# Designing a minibinder against a Ligilactobacillus Z-ring protein

The surface our binder covers has two parts: exposed strands, and a helical face whose hydrophobic side chains are bordered by charged ones. It belongs to a Ligilactobacillus protein, the stimulator of FtsZ polymerization and component of the cell-division Z-ring.

The target sequence: MAANKKRFKLKIANKNYVVIGDSTPEHMRAVSHLVNEQLTEIMSENVSREDAAVLLAINAVSDQLRKQKELDDIKDKKSHDGEQ

Our 93-residue starting binder: SEEEEEVEEEDDDDDDGKTPVIDVSGFGGSELSDEVYTVAIALNLVVDDPNADLDYVVRALYSLADLIPDPEQRALLRRAIEVHASQAYALRS

Backbone model:
Amino acid sequence: MAANKKRFKLKIANKNYVVIGDSTPEHMRAVSHLVNEQLTEIMSENVSREDAAVLLAINAVSDQLRKQKELDDIKDKKSHDGEQ
Amino acid sequence: SEEEEEVEEEDDDDDDGKTPVIDVSGFGGSELSDEVYTVAIALNLVVDDPNADLDYVVRALYSLADLIPDPEQRALLRRAIEVHASQAYALRS
């Protein structure tokens, strides 16, 4: 079941992009919406394009680290509890 | 009929080549897929502004990826940065 590349037309920061990937349309819409919300908030602060790009990436990595910590905490709790 | 975003058939025109293409296929569509897409978009924001310091952003992205403790996830995000940064530098030429 090889990866099936799909093309998505997305609008980010008032510019159109074609994204090619393995994700579902539903997931791509959610990501696009999240990124646009973050960019709207960041750019309302008169931030340079460089800083906006870095802040967007900080949010993404911070979210990944938080999700990983939550998974680790669940694992610890279940191990302590005898793994129900 | 509603405007559901279906997977579009790629047998149409590629447009006149003015629409940026972000290719994130090959990253597995895993739990990092959001991070890969965000990195690609971040680099394209910088390319869109010719006065923006691309080197600065690329270095910052690598530093952020290195915060990820899982080596496979870290390597995957670093590869995404490398691919999209290479495209960004080429577009700036």
């Amino acid at each position: 079941m090889a990866a099936n590349k799909k093309r998505f037309k997305l609008k980010i920061a008032n510019k159109n992009y074609v994204v090619i990937g393995d994700s579902t349309p539903e997931h791509m819409r959610a990501v696009s919406h999240l990124v646009n919300e973050q960019l709207t908030e960041i750019m309302s602060e008169n931030v340079s394009r460089e800083d906006a790009a870095v802040l967007l990436a900080i949010n993404a990595v911070s979210d990944q680290l938080r999700k990983q910590k939550e998974l680790d905490d669940i694992k610890d709790k279940k191990s302590h509890d005898g793994e129900q | 009929s509603e405007e559901e975003e279906e997977v579009e058939e790629e047998d149409d025109d590629d447009d006149d080549g003015k629409t940026p293409v972000i290719d994130v296929s090959g990253f597995g569509g895993s739990e990092l897929s959001d991070e890969v897409y965000t990195v690609a978009i971040a680099l394209n924001l910088v390319v869109d502004d010719p006065n923006a310091d691309l080197d600065y952003v690329v270095r910052a992205l690598y530093s952020l990826a290195d915060l990820i403790p899982d080596p496979e996830q870290r390597a995957l995000l670093r590869r995404a940065i490398e691919v999209h940064a290479s495209q960004a530098y080429a577009l700036r030429s």

Every structure here is a computer prediction, and every effect is calculated at its interface, not measured. Each step changes the binder and is compared with the baseline, the best design so far.

1. We begin with Glu10Pro and Ser25Asp in loops, and Leu64Phe in the second helix. Glu10 has no steady partner, Ser25 meets target Lys5, Ile20 and Gly21, and Leu64 rests on target Ala57 and Ile58. The modelled interaction gets weaker. Pro10 reaches target Arg7, Phe8 and Val18; Asp25 forms a salt bridge with Lys5 but loses a backbone hydrogen bond to Ile20; Phe64 shifts toward target Val54 and Val61. We cannot single out a culprit.

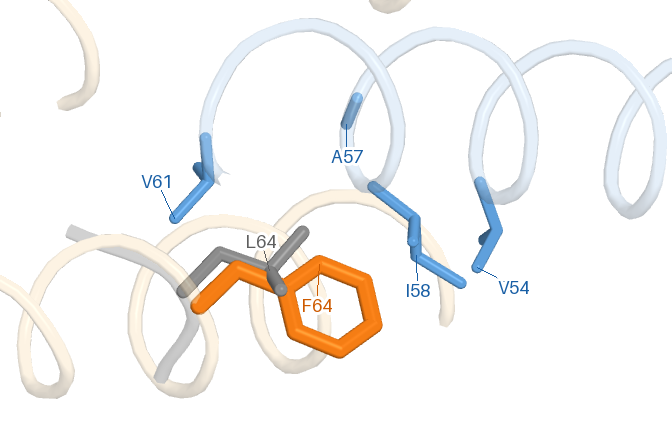
Leu64Phe beside target Val54, Ala57, Ile58 and Val61, with the old side chain gray, the new one orange and the target blue. The close-ups each come from a single predicted structure, whose polar contacts are dashed; the text goes by what most predictions agree on, which may be fewer bonds.

2. Next come Ser25Asp, Gly26Lys and Phe27Tyr, in one loop. Only Ser25 has steady contacts, again with target Lys5, Ile20 and Gly21. The trio scores level with the baseline and is set aside. Asp25 keeps only Lys5, and its new neighbors find no lasting partner.

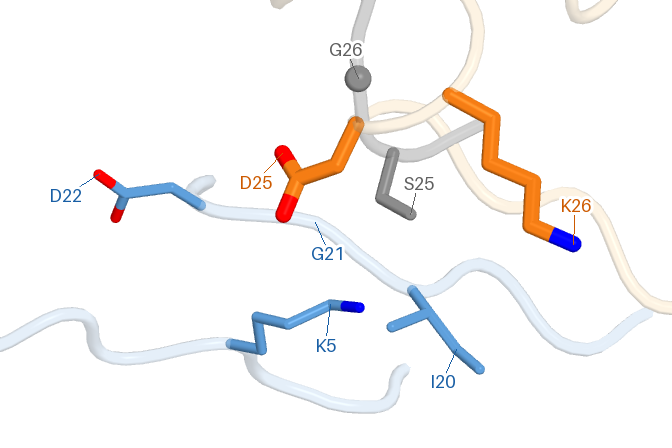
Ser25Asp and Gly26Lys with target Lys5, Ile20, Gly21 and Asp22.

3. Ser33Asp alters a first-helix residue that grazes target Ser23 and His27. Predicted binding hardly moves, so serine stays. Aspartate only brushes Ser23, suggesting a peripheral position.

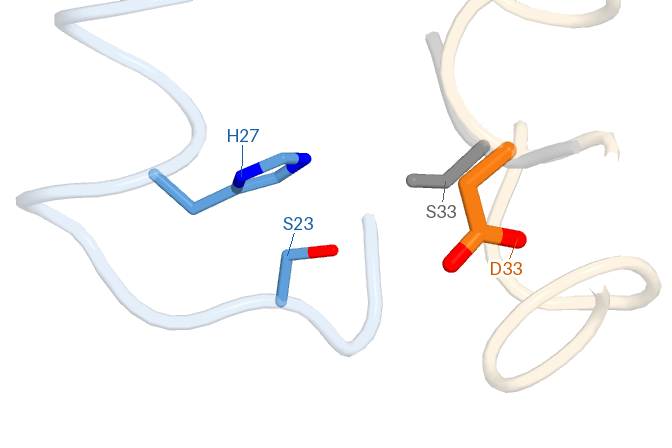
Ser33Asp near target Ser23 and His27.

4. On the same helix, Glu35Arg reverses the charge of a residue lying against target Ala60 and Gln64, near the negative Asp63. The calculation disfavors it. Arginine keeps the same packing and forms no salt bridge, so removing the charge repulsion is apparently not enough.

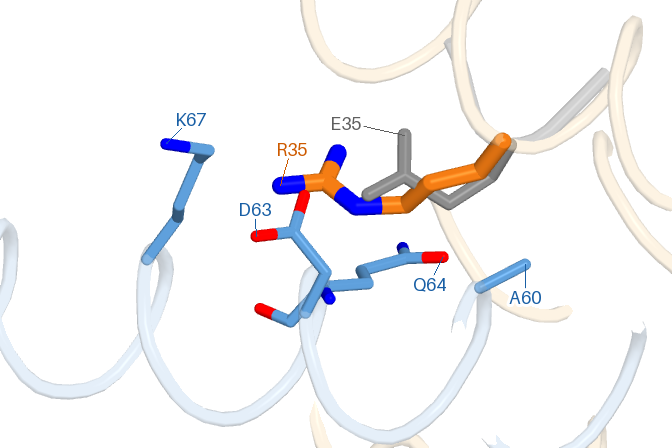
Glu35Arg with target Ala60, Asp63, Gln64 and Lys67.

5. Asp23Asn neutralizes a strand residue resting on target Ile20. The calculation is indifferent, and we keep aspartate. Asparagine makes the same contact, which seems not to need a charge.

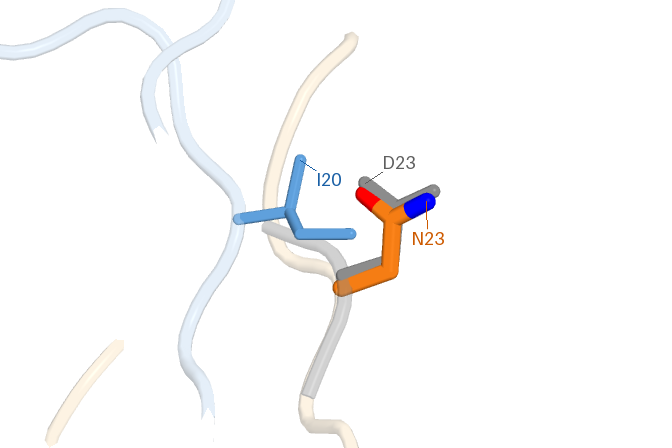
Asp23Asn beside target Ile20.

6. Glu35Leu returns to the glutamate beside target Ala60, Asp63 and Gln64. This change is predicted to boost binding, and it enters the baseline. Leucine holds Ala60 and Gln64 and adds target Val61. Since arginine also removed the negative charge, the benefit probably comes from fitting an uncharged, hydrophobic side chain to this patch.

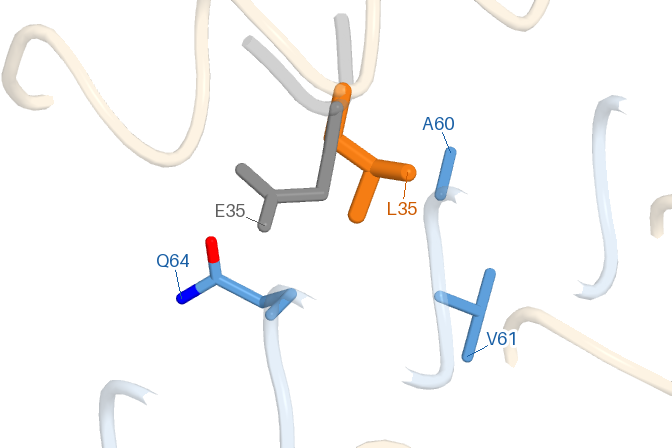
Glu35Leu with target Ala60, Val61 and Gln64.

7. Near the binder's amino terminus, Glu3His replaces a residue with a backbone hydrogen bond to target Arg29. The result is effectively a tie, so glutamate remains. Histidine has no steady contact, suggesting that the bond contributes little.

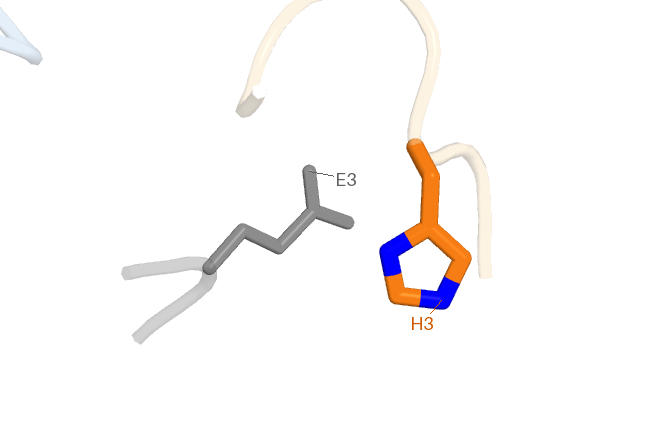
Glu3His, with the old binder laid onto the new pose and no target residue close enough to draw.

8. Now we combine Ile41Leu in the first helix with Tyr56Phe and Leu67Met in the second. Ile41 touches target Ile12 and Tyr17, Tyr56 lies on target Glu50 and Val54 while hydrogen-bonding to Asp51, and Leu67 skims target Leu65. The combination scores below the baseline. Leu41 adds target Val35, Met67 stays marginal, and Phe56, lacking the hydroxyl, loses the hydrogen bond. That loss or leucine's different shape could be responsible.

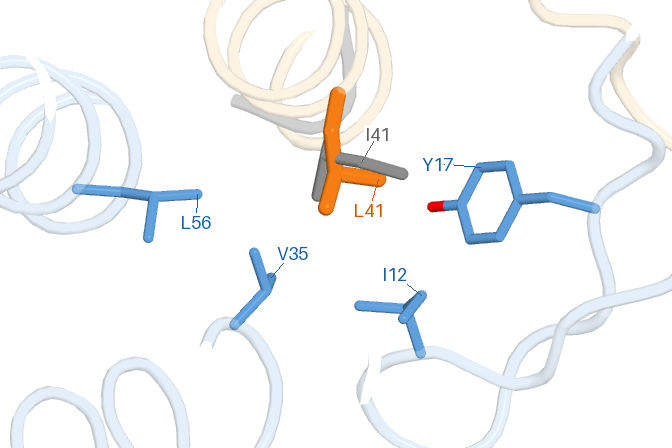
Ile41Leu among target Ile12, Tyr17, Val35 and Leu56.

9. Glu10Ile changes a loop residue that now leans on target Lys9. The modelled interaction gets stronger, and we carry the change forward. Isoleucine contacts target Arg7, Lys9 and Val18 and pairs its backbone with Arg7, while binder Glu5 gains hydrogen bonds to target His33 and Asn36. Beta-branched residues favor extended backbones, which may help this segment lie along the target's strand.

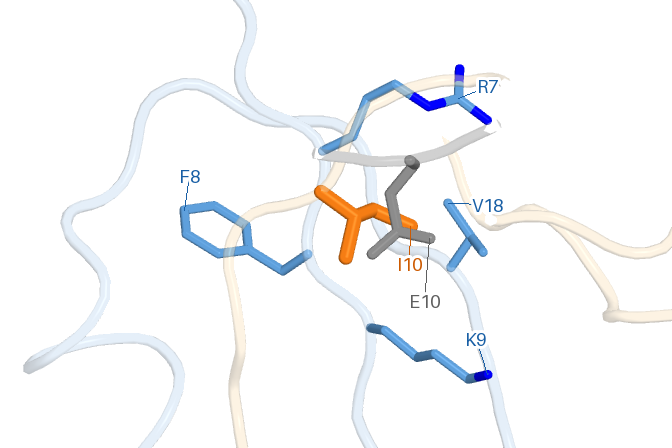
Glu10Ile with target Arg7, Phe8, Lys9 and Val18.

10. Leu35Met puts a longer, unbranched side chain where leucine meets target Ala60, Val61 and Gln64. It is predicted to diminish binding. Methionine loses Ala60, and binder Asp48 loses its salt bridge to target Arg49. Shape seems to matter here as well as hydrophobicity.

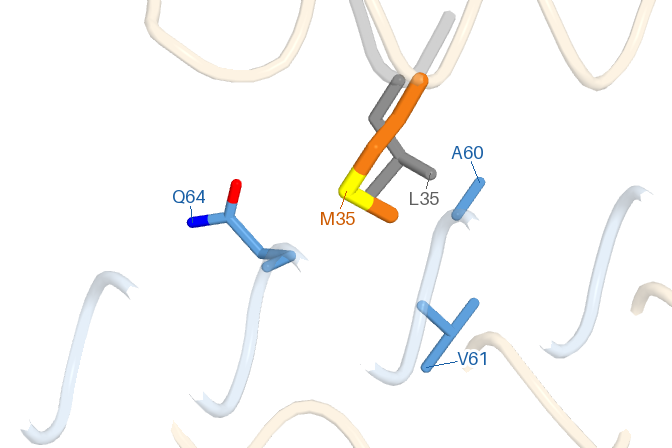
Leu35Met beside target Ala60, Val61 and Gln64.

11. With Ile10Pro, we replace the residue lying against target Arg7, Lys9 and Val18. The design falls below the baseline. Proline only grazes Arg7, the backbone pairing disappears, and binder Glu5 loses its bonds to target His33 and Asn36. A likely reason is that proline constrains the backbone and has no amide hydrogen to donate.

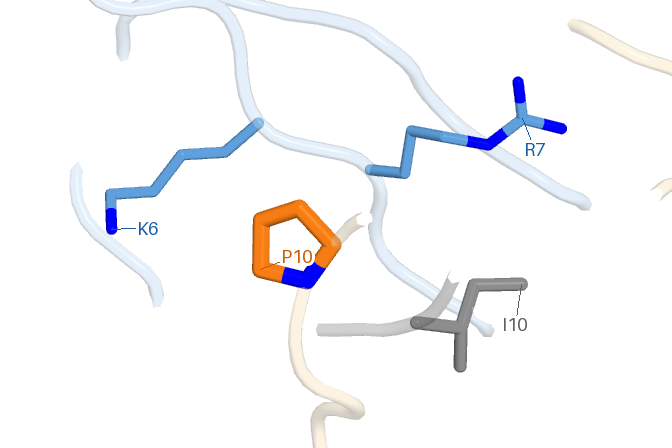
Ile10Pro near target Lys6 and Arg7, with the old binder laid onto the new pose.

12. Asp15Ile alters a loop residue in glancing contact with target Arg7 and Val18. Predicted binding is about the same, and the baseline stands. Isoleucine settles on Val18, apparently adding little.

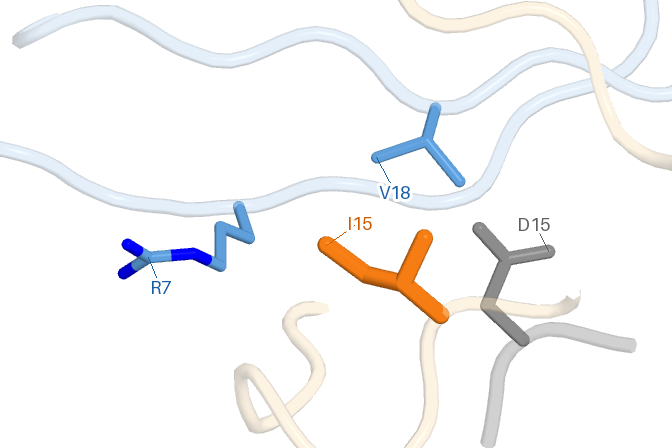
Asp15Ile with target Arg7 and Val18.

13. Thr38Ile and Asn44Phe in the first helix arrive with Leu61Ile in the second. Thr38 touches target Leu56 and Ala60, Asn44 meets target Tyr17, and Leu61 scarcely reaches target Ala57. The calculation favors the set, and all three join the baseline. Ile38 adds target Val35, Phe44 lies against Tyr17, and Ile61 closes on Ala57. Elsewhere, binder Glu6 gains a salt bridge to target Lys11. Fuller hydrophobic packing is a plausible explanation, though no single change can take the credit.

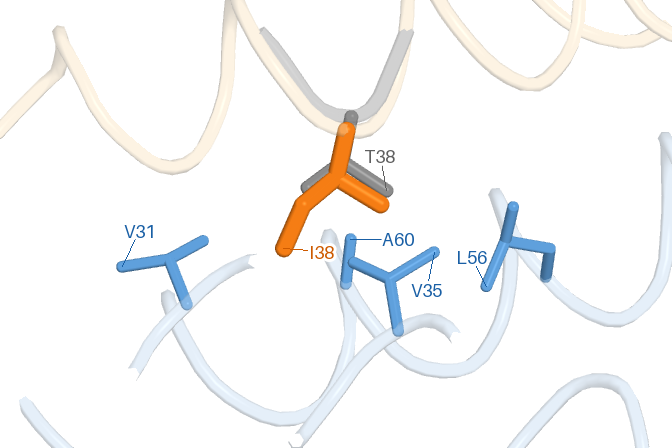
Thr38Ile among target Val31, Val35, Leu56 and Ala60.

14. Ile41Asp introduces a charge where the first helix meets target Ile12, Tyr17 and Leu56. The modelled interaction weakens. Aspartate keeps Ile12 and reaches target Val35, but loses Tyr17 and Leu56. These largely nonpolar surroundings probably cannot repay the cost of stripping water from a carboxylate.

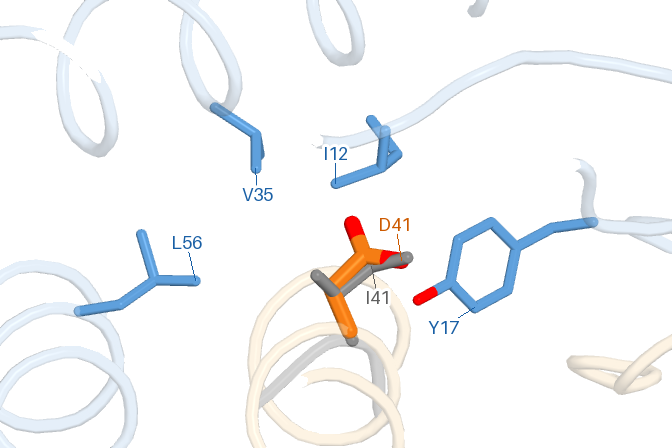
Ile41Asp with target Ile12, Tyr17, Val35 and Leu56.

15. In the binder's first strand, Glu9Ile replaces a residue touching target Lys6 and Phe8. It scores about even and is not kept. Isoleucine trades Lys6 for target Pro25, and binder Glu6 loses its salt bridge, so gains and losses may cancel.

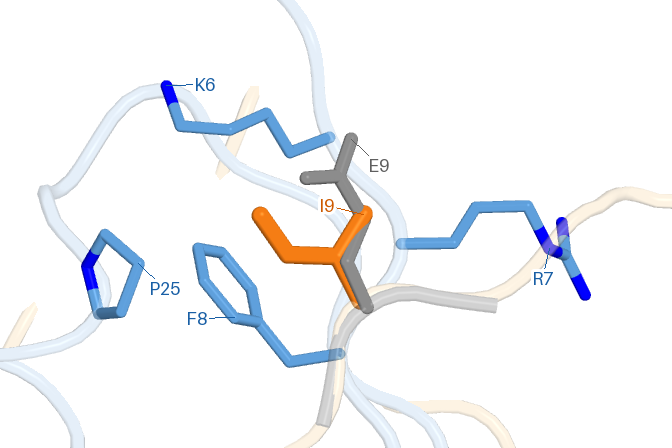
Glu9Ile beside target Lys6, Arg7, Phe8 and Pro25.

16. Asp15Ile comes up again on the current baseline, where the aspartate just brushes target Arg7. The calculation shows no real preference, so aspartate stays. Isoleucine again finds target Val18, a contact that seems unimportant in either background.

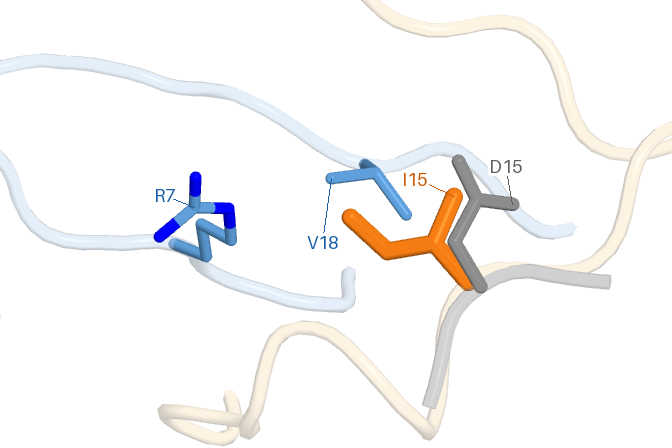
Asp15Ile near target Arg7 and Val18.

17. Leu45Phe enlarges a first-helix residue that sits on target Leu39 and Ala53, with a backbone hydrogen bond to Arg49. Predicted binding holds steady, and we retain leucine. Phenylalanine keeps the bond and touches target Ala13, Leu39, Met43 and Arg49, but gives up Ala53, while binder Ile41 loses target Leu56. The ring's extra reach may come at its neighbor's expense.

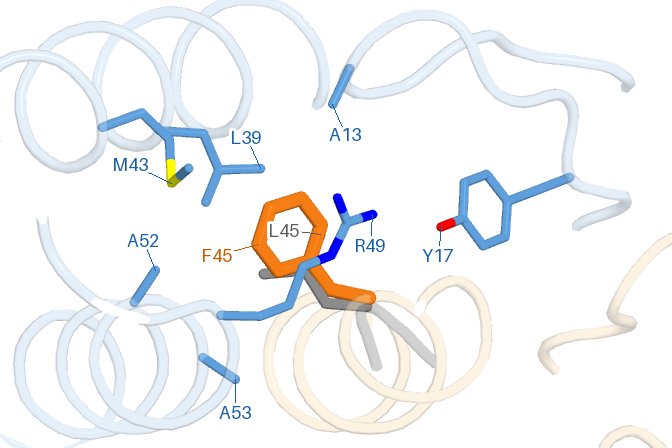
Leu45Phe among target Ala13, Leu39, Met43, Arg49 and Ala53.

The best design is therefore the one from step 13, carrying Glu10Ile, Glu35Leu, Thr38Ile, Asn44Phe and Leu61Ile. It scores far above the start, and its interface is predicted with confidence.

Its sequence: SEEEEEVEEIDDDDDDGKTPVIDVSGFGGSELSDLVYIVAIALFLVVDDPNADLDYVVRAIYSLADLIPDPEQRALLRRAIEVHASQAYALRS

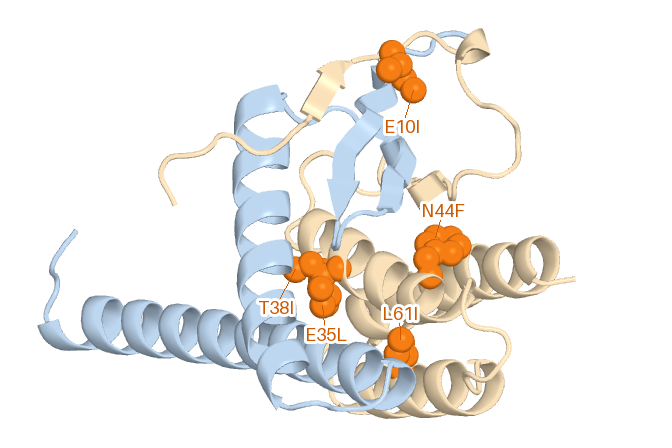
The final complex, with the target pale blue, the binder pale orange and the side chains that differ from the start as orange spheres.

So what does this target want? Along its strands, the predictions favor backbone pairing: binder Glu8 and Ile10 with target Lys9 and Arg7, and the binder stretch from Pro20 to Ser25 with target Val18 and Ile20. At binder position 10, they prefer the beta-branched, hydrophobic isoleucine.

Across the helical face and the adjoining strands, they favor well-fitted nonpolar side chains: binder Leu35 and Ile41, plus Ile38, Phe44 and Ile61 as a group. Binder Tyr37, Leu45 and Leu64 extend that surface, and Asp48 borders it with salt bridges to target Lys15 and Arg49.

The predictions argue against giving the binder proline at 10, arginine or methionine at 35, or aspartate at 41. Extra hydrophobic bulk at 9, 15 or 45 brings no computed gain, so it seems to pay only where the target offers a matching shape.